# Refining a nanobody against a DUF1127 protein

The target was a DUF1127 domain-containing protein from Rhodobacterales.

Target sequence: MAYYNDVAQRSDLVERILGTAARLFEAAAERRAQQRIYRTTLTELNALSNRELADLGLHRSELKRVAWESAQDVAA

Starting nanobody, numbered sequentially rather than by an antibody scheme: QVQLQESGGGLVQAGGSLRLSCAASGNLDNVLFDGWYRQAPGKEREFVASITRGGSTRYADSVKGRFTISRDNAKNTVYLQMNSLKPEDTAVYYCAVLILSLTGDPGLQKYWGQGTQVTVSS

Computed backbone of the complex, before any changes:
């Protein structure tokens, strides 16, 4: 343990840097996935007619909120 | 696939109360919202109440102030508390969920329960 410290410390620092970069990439990918889900959901909801929305109990003014909530739950 | 089971219907006198339950099972990962709908004899199915994944609620004007929708996420169950019931509330009540399919081509899917009869006598 002791006289492998310099190699182990340098390797451990490299691993921590790579781990941090991986976590940042994963966070950015997650935010992009949330945006994709938001846009997809909103597109599908906007394609519904006013009659179809009323039958579901939705108003067109709330579709962005519904889509946003859906995208947030997937990320959580 | 999603499966919905309604319960809690029955016969009640006007002014009374009932609580309907809708237990959901299956793949619930992408549910956008849950809703209650009703169909009286000779009429089209109509919206009663809904609750979004984020907890926002809407009600038909005819039930506003008398009915309350809620969700227990731990049990995957949605409730409809019906107070001050009137004979015109008599109908088969259905729960439904709206799901966005995320596989392949995206699409909205709606699943219905079997329905539970609510009868309000005068």
């Amino acid at each position: 343990m002791a006289y492998y410290n310099d190699v182990a410390q340098r390797s451990d620092l490299v691993e921590r840097i790579l781990g941090t970069a991986a976590r940042l990439f994963e966070a950015a990918a997650e935010r992009r996935a949330q945006q994709r889900i938001y846009r997809t959901t909103l597109t599908e909801l906007n394609a519904l007619s006013n009659r179809e929305l009323a039958d579901l109990g939705l108003h067109r003014s709330e579709l962005k909120r519904v889509a946003w909530e859906s995208a947030q739950d997937v990320a959580a | 696939q999603v499966q919905l089971q309604e319960s809690g219907g029955g016969l009640v006198q006007a002014g009374g109360s009932l609580r309907l339950s809708c237990a959901a099972s299956g793949n619930l990962d992408n549910v956008l919202f849950d809703g209650w709908y009703r169909q009286a004899p000779g009429k089209e199915r109509e919206f009663v109440a809904s609750i979004t994944r984020g907890g926002s609620t809407r009600y038909a004007d005819s039930v506003k102030g008398r009915f309350t929708i809620s969700r227990d996420n731990a049990k995957n169950t949605v409730y409809l508390q019906m107070n001050s019931l009137k004979p015109e509330d008599t109908a088969v009540y259905y729960c439904a969920v709206l799901i966005l399919s995320l596989t392949g081509d995206p699409g909205l899917q709606k699943y219905w329960g079997q329905g539970t009869q609510v009868t309000v006598s005068s």

All structures and binding outcomes here were predicted by computer, and none was measured in an experiment.

## CDR3 and the target's central stretch

The first variant carried L108→W in the binder's CDR3, where leucine rested against the target's E44, L45 and L48. In silico, its predicted affinity declined relative to the starting design, which was kept. The model could not place this variant reliably on the target. Tryptophan's broad, rigid ring may have been a poor fit for a patch that suited the smaller leucine.

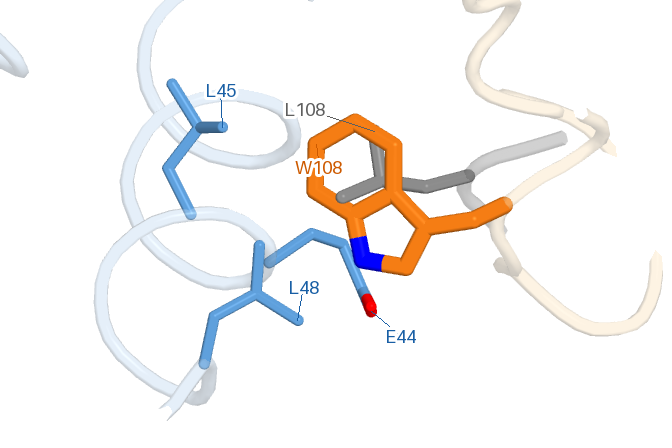
L108→W beside the target's E44, L45 and L48, with the old side chain gray, the new one orange and target residues blue. The close-ups each come from a single predicted structure, whose polar contacts are dashed; only those that persist from model to model count as bonds in the text.

Further along CDR3, K110→V replaced a lysine that lay against the target's L56. Predicted binding stayed put, and the replacement was not kept. Valine also reached L56, suggesting that the contact needed only a hydrocarbon surface and owed little to lysine's charge.

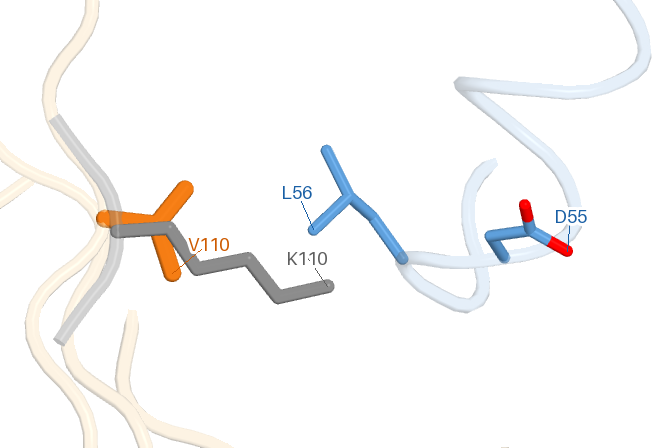
K110→V near the target's D55 and L56.

L100→T, also in CDR3, changed a leucine touching the target's T40, T41 and E44. In silico, it was not expected to alter affinity, so leucine stayed. Threonine gave up that packing but formed a hydrogen bond to the target's E44, perhaps a roughly even exchange.

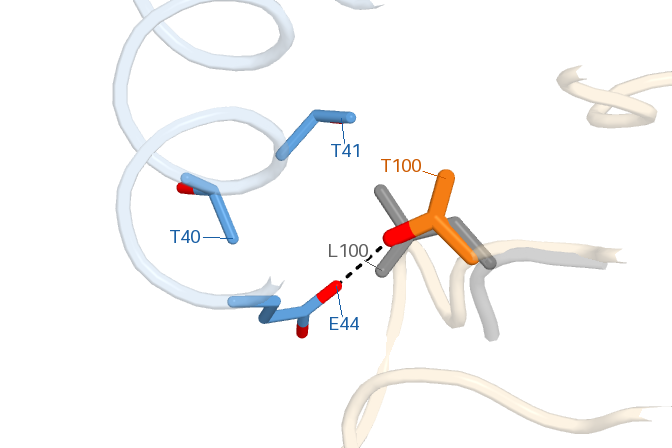
L100→T with the target's T40, T41 and E44.

## CDR2, CDR1 and the target surface from L56 to D73

The next variant combined R53→H in CDR2 with P106→S in CDR3. The arginine leaned on the target's D73 and formed a salt bridge with it, while the proline only grazed the target's T40 and E44. Predicted affinity was on par with the best design so far, and neither replacement was kept. Histidine stayed against D73 with a hydrogen bond, which may have substituted for the salt bridge. Serine made no lasting contact.

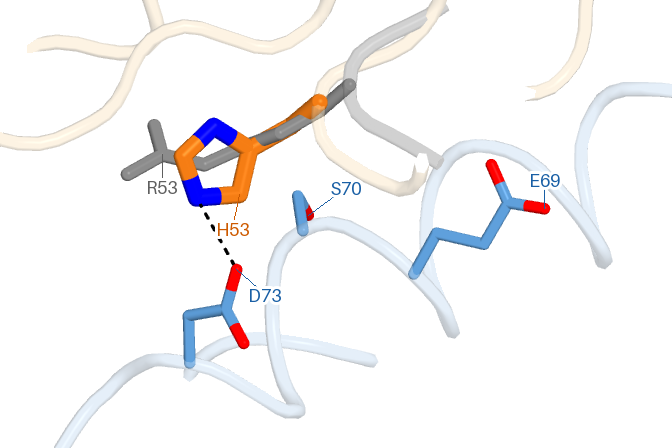
R53→H with the target's E69, S70 and D73.

L32→M in CDR1 was paired with R53→K, changing a leucine that touched the target's T41 and the arginine that bridged to D73. Predicted binding went down, and the pair was dropped. No dependable bound structure emerged, so the contacts could not show which replacement was responsible.

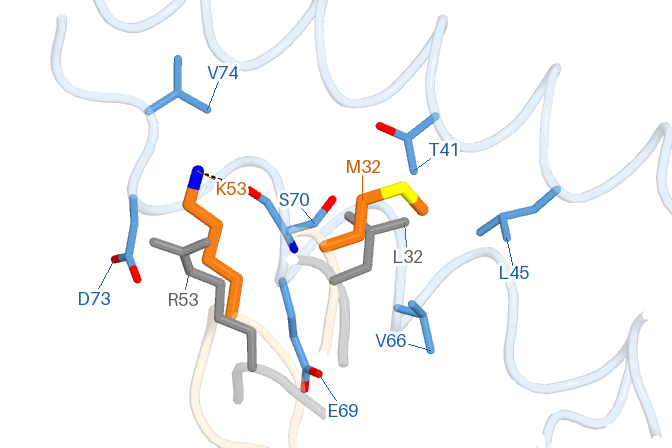
L32→M and R53→K among the target's T41, L45, V66, E69, S70, D73 and V74.

R53→K was then tried alone, again replacing the partner of the target's D73. In silico, it was not expected to change affinity, and it was set aside. Lysine merely brushed the target's E69, S70 and D73, so the salt bridge seemed dispensable. This also pointed to L32→M, alone or in combination, as the cause of the previous decline. A flexible methionine may have settled against the target less well than a branched leucine.

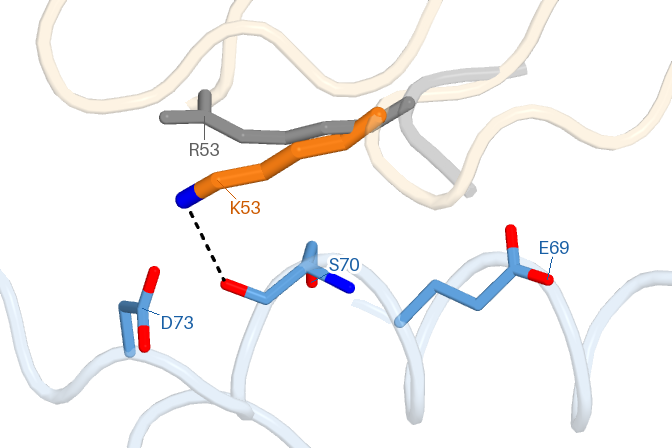
R53→K near the target's E69, S70 and D73.

R53→N and R58→K changed both CDR2 arginines. R53 paired with the target's D73, while R58 formed a salt bridge with its E62 and a hydrogen bond to the backbone of its G57. The variant's computed affinity matched that of the best design so far, and it was not adopted. Asparagine touched D73 and hydrogen-bonded to it. Lysine preserved both interactions of R58 and also lay against E62, so little of the chemistry had changed there.

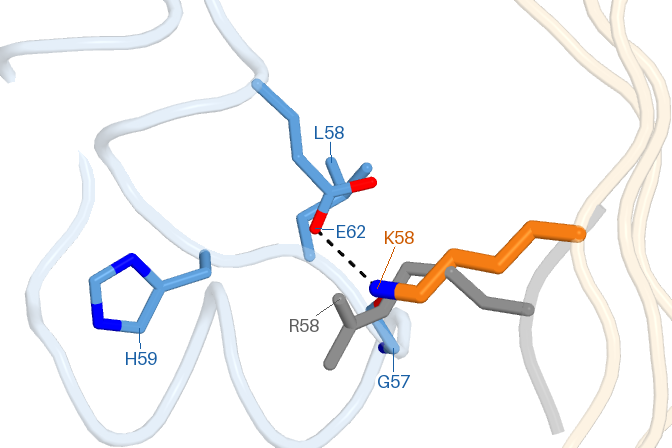
R58→K with the target's G57, L58, H59 and E62.

In CDR1, F33→S removed an aromatic ring resting on the target's L56 and L58. Predicted binding held steady, and phenylalanine was retained. Serine hardly reached L56, but nearby contacts rearranged. The binder's Y37 gained a hydrogen bond to the target's D55 backbone while losing its packing against L56. The binder's S50 met the target's G57 and bonded to its backbone, as R58 ceased to do. These gains may have offset the losses.

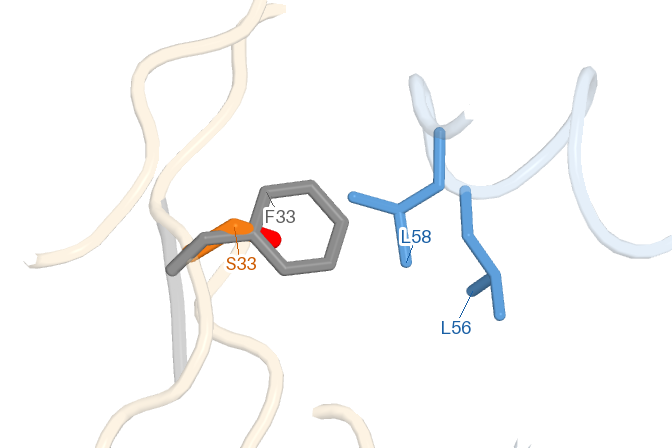
F33→S beside the target's L56 and L58.

## CDR2 and CDR3 on the target's helices

G54→V in CDR2 came with K110→L in CDR3. The glycine's backbone hydrogen-bonded to the target's E69, and the lysine touched the target's L56. In silico, the pair was expected to raise affinity, and this variant became the best design so far. Valine lay against E69 in place of the backbone bond, and leucine kept the L56 contact. Elsewhere, the binder's R58 settled against the target's E62, and F33 lost touch with L56. Added nonpolar surface plausibly helped, but neither replacement could be credited alone.

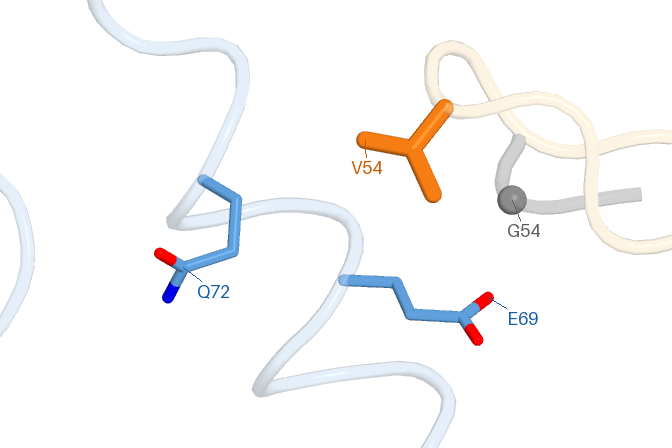
G54→V with the target's E69 and Q72.

On this new background, S56→N in CDR2 was combined with L100→S. The serine now hydrogen-bonded to the target's E69, and the leucine touched the target's T40 and T41. Predicted affinity fell below that of the best design so far, and both were discarded. Asparagine kept the bond to E69 and added packing, S100 bonded to the target's E44, and the binder's L102 reached T40. Losing leucine's nonpolar contacts was a possible cause, though this variant could not separate the replacements.

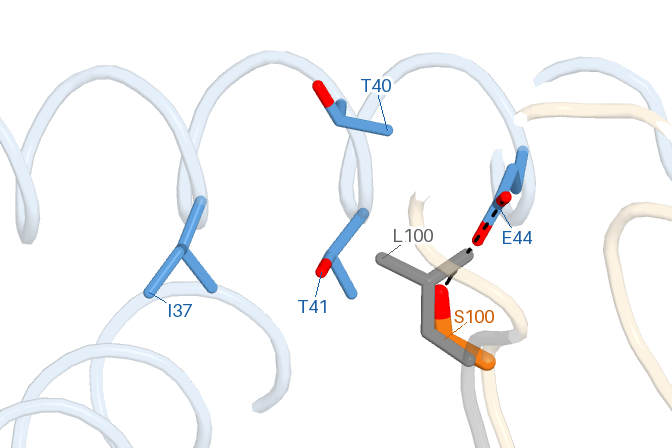
L100→S with the target's I37, T40, T41 and E44.

R53→K returned alongside L108→S, altering the arginine at the target's D73 and the leucine against its E44, L45 and L48. Predicted binding went down sharply, and the variant was rejected. The model found no convincing placement for it. Since R53→K alone had been neutral in the starting design, L108→S was the likelier cause. Together with the tryptophan result, this suggested that the patch needed a medium-sized hydrophobic side chain.

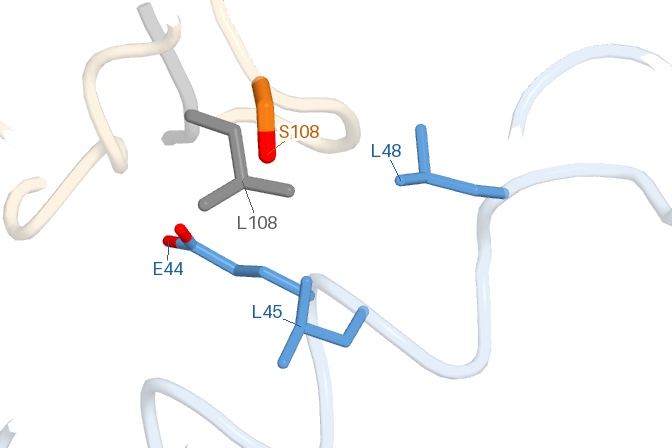
L108→S beside the target's E44, L45 and L48.

R53→P and S56→T both lay in CDR2, replacing the arginine bridged to the target's D73 and the serine bonded to its E69. In silico, they were expected to strengthen binding, and both were carried forward. Threonine kept the hydrogen bond, while proline only skimmed the target's E69, S70 and D73. The contacts offered no clear explanation. Proline and threonine both restrict backbone movement and may have steadied the loop, but their separate effects were unknown.

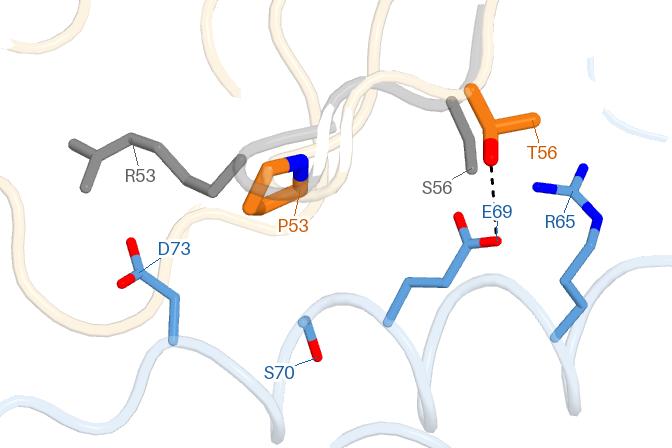
S56→T and R53→P with the target's R65, E69, S70 and D73.

The next variant joined T52→K in CDR2 to L110→I in CDR3. The threonine sat against the target's E69 and hydrogen-bonded to it, and the leucine touched the target's L56. Predicted affinity dropped far below that of the best design so far, so neither was kept. The bound arrangement was too uncertain to interpret. Position 110 had accepted lysine, valine and leucine, which cast more suspicion on T52→K. Despite its opposite charge to E69, lysine may have been too long for the site, though it was never tested alone.

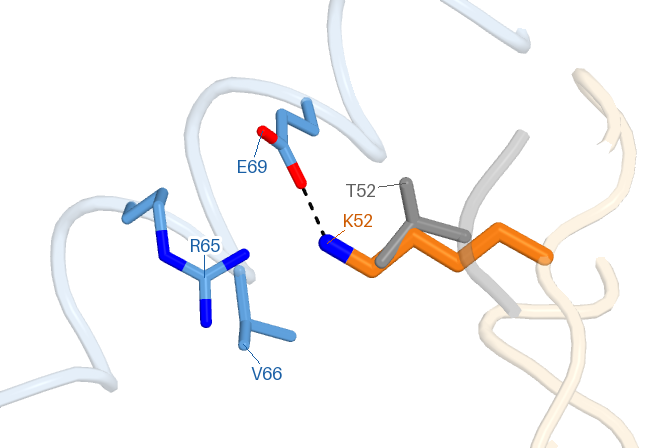
T52→K near the target's R65, V66 and E69.

L100→S was then made by itself, removing the leucine against the target's T40 and T41. Predicted binding went down, and leucine remained. Serine again bonded to the target's E44. The binder's P53 gained contact with the target's D73, but L32 lost the target's V66 and S70, and V54 lost its Q72. Position 100 apparently benefited from some nonpolar bulk. Threonine, neutral in the starting design, has a methyl group that serine lacks.

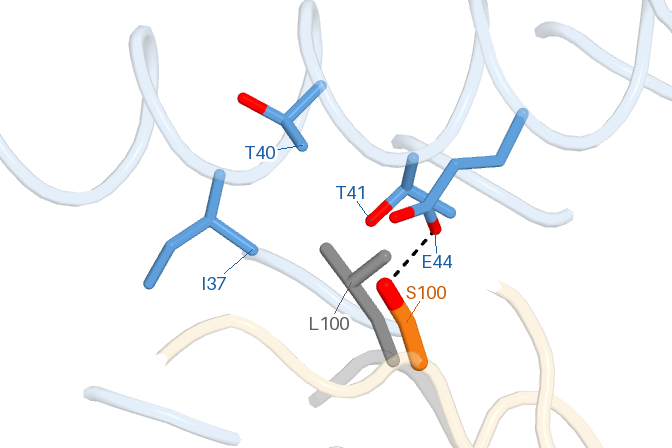
L100→S alone, with the target's I37, T40, T41 and E44.

## CDR3, CDR1 and their surroundings

I99→K changed a CDR3 isoleucine that had no stable contact with the target. In silico, it was expected to raise affinity, and it joined the best design so far. Lysine made no stable contact either, so any explanation was speculative. It may have influenced the loop's shape or the binder's overall charge.

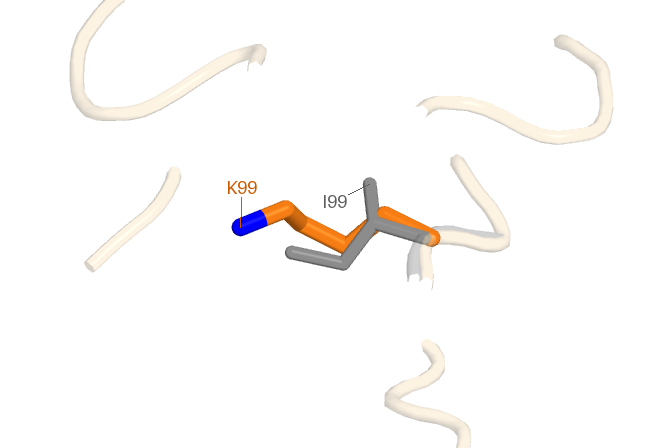
I99→K, with no target residue close enough to be drawn.

L32→I changed the CDR1 leucine, which by now touched the target's T41, L45, V66 and S70. The variant's predicted affinity improved over the best design so far, and isoleucine was kept. It retained only T41 and S70. The binder's P53 gained contact with the target's S70 and P106 with its T40, while L100 lost T41. Isoleucine branches closer to the backbone than leucine and may have let the loops seat better, though the contacts alone did not settle this.

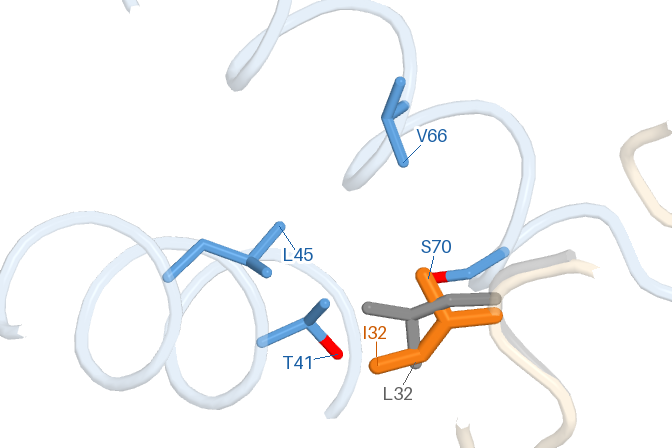
L32→I with the target's T41, L45, V66 and S70.

F33→Y added a hydroxyl to the CDR1 ring lying against the target's L58. Predicted binding went down, so phenylalanine stayed. Tyrosine kept the L58 contact and hydrogen-bonded to the target's L56 backbone, and the binder's L102 reached the target's I37. These gains did not explain the decline. Since the small serine had been tolerated earlier, tyrosine's extra length may have been awkward here.

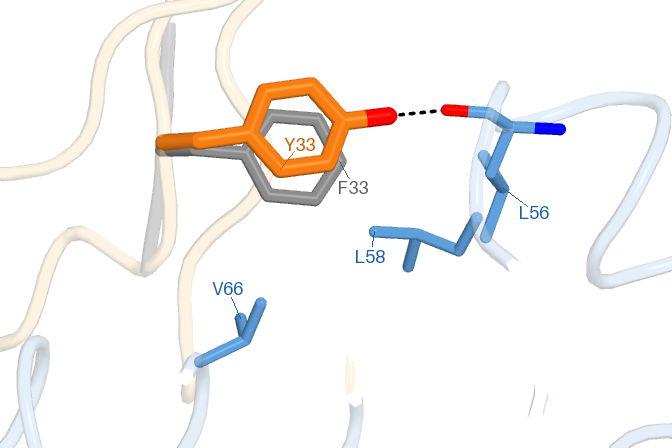
F33→Y with the target's L56, L58 and V66.

In CDR3, P106→R replaced a proline resting on the target's T40. In silico, it was not expected to alter affinity, and it was not adopted. Arginine found no steady partner, even with the target's E44 nearby, while the binder's L102 touched the target's I37. As the earlier variant containing serine had hinted, position 106 seemed to contribute little.

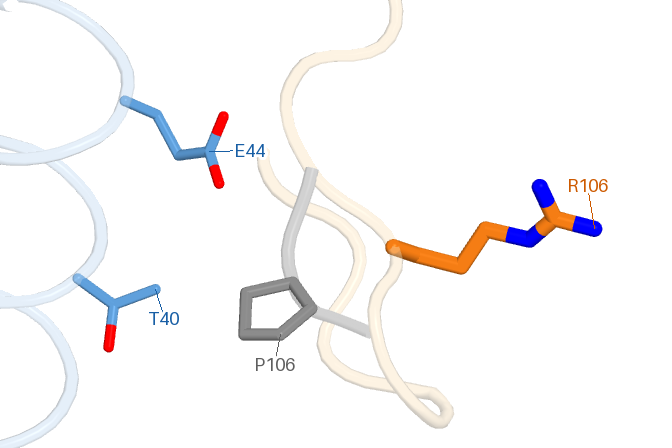
P106→R near the target's T40 and E44.

## The interface as a whole

The best design overall carried L32→I, R53→P, G54→V, S56→T, I99→K and K110→L. It was predicted to bind far better than the starting nanobody, with a confidently modelled interface.

Final sequence: QVQLQESGGGLVQAGGSLRLSCAASGNLDNVIFDGWYRQAPGKEREFVASITPVGTTRYADSVKGRFTISRDNAKNTVYLQMNSLKPEDTAVYYCAVLKLSLTGDPGLQLYWGQGTQVTVSS

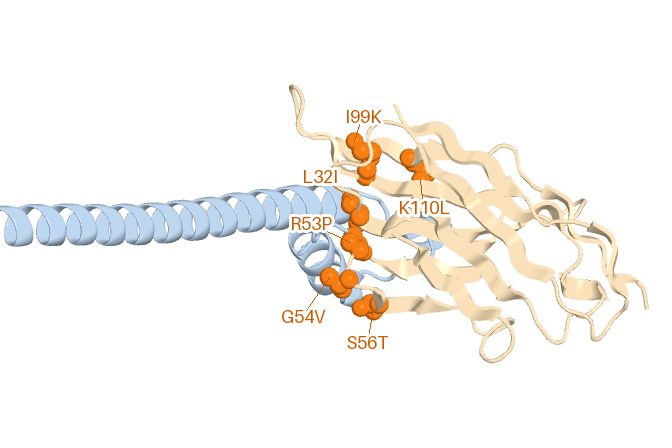
The final complex, with the target pale blue, the binder pale orange and side chains that differ from the start as orange spheres.

The predictions favored moderately sized nonpolar side chains on the binder: L108 against the target's E44, L45 and L48, I32 against its T41 and S70, L100 against its T40, and F33 and L110 against its L58 and L56, respectively. In the framework, the binder's Y37 and F47 also covered the target's L56, and the binder's E44 formed a salt bridge with the target's R51, though none of these was varied.

Around the target's E69, the predictions favored compact CDR2 residues, with T52 and T56 supplying hydrogen bonds, V54 adding packing and P53 lying against the neighboring S70 and D73. A positive side chain at binder position 58 suited the target's E62, whereas a salt bridge to D73 was unnecessary. Lysine was preferred to isoleucine at binder position 99 without any steady target contact.

The predictions argued against tryptophan at binder position 108, serine at 100 and tyrosine at 33. Less certainly, because they were tried only in pairs, they also disfavored serine at 108, methionine at 32 and lysine at 52. Trading nonpolar packing for a new hydrogen bond was not, by itself, a route to better predicted binding.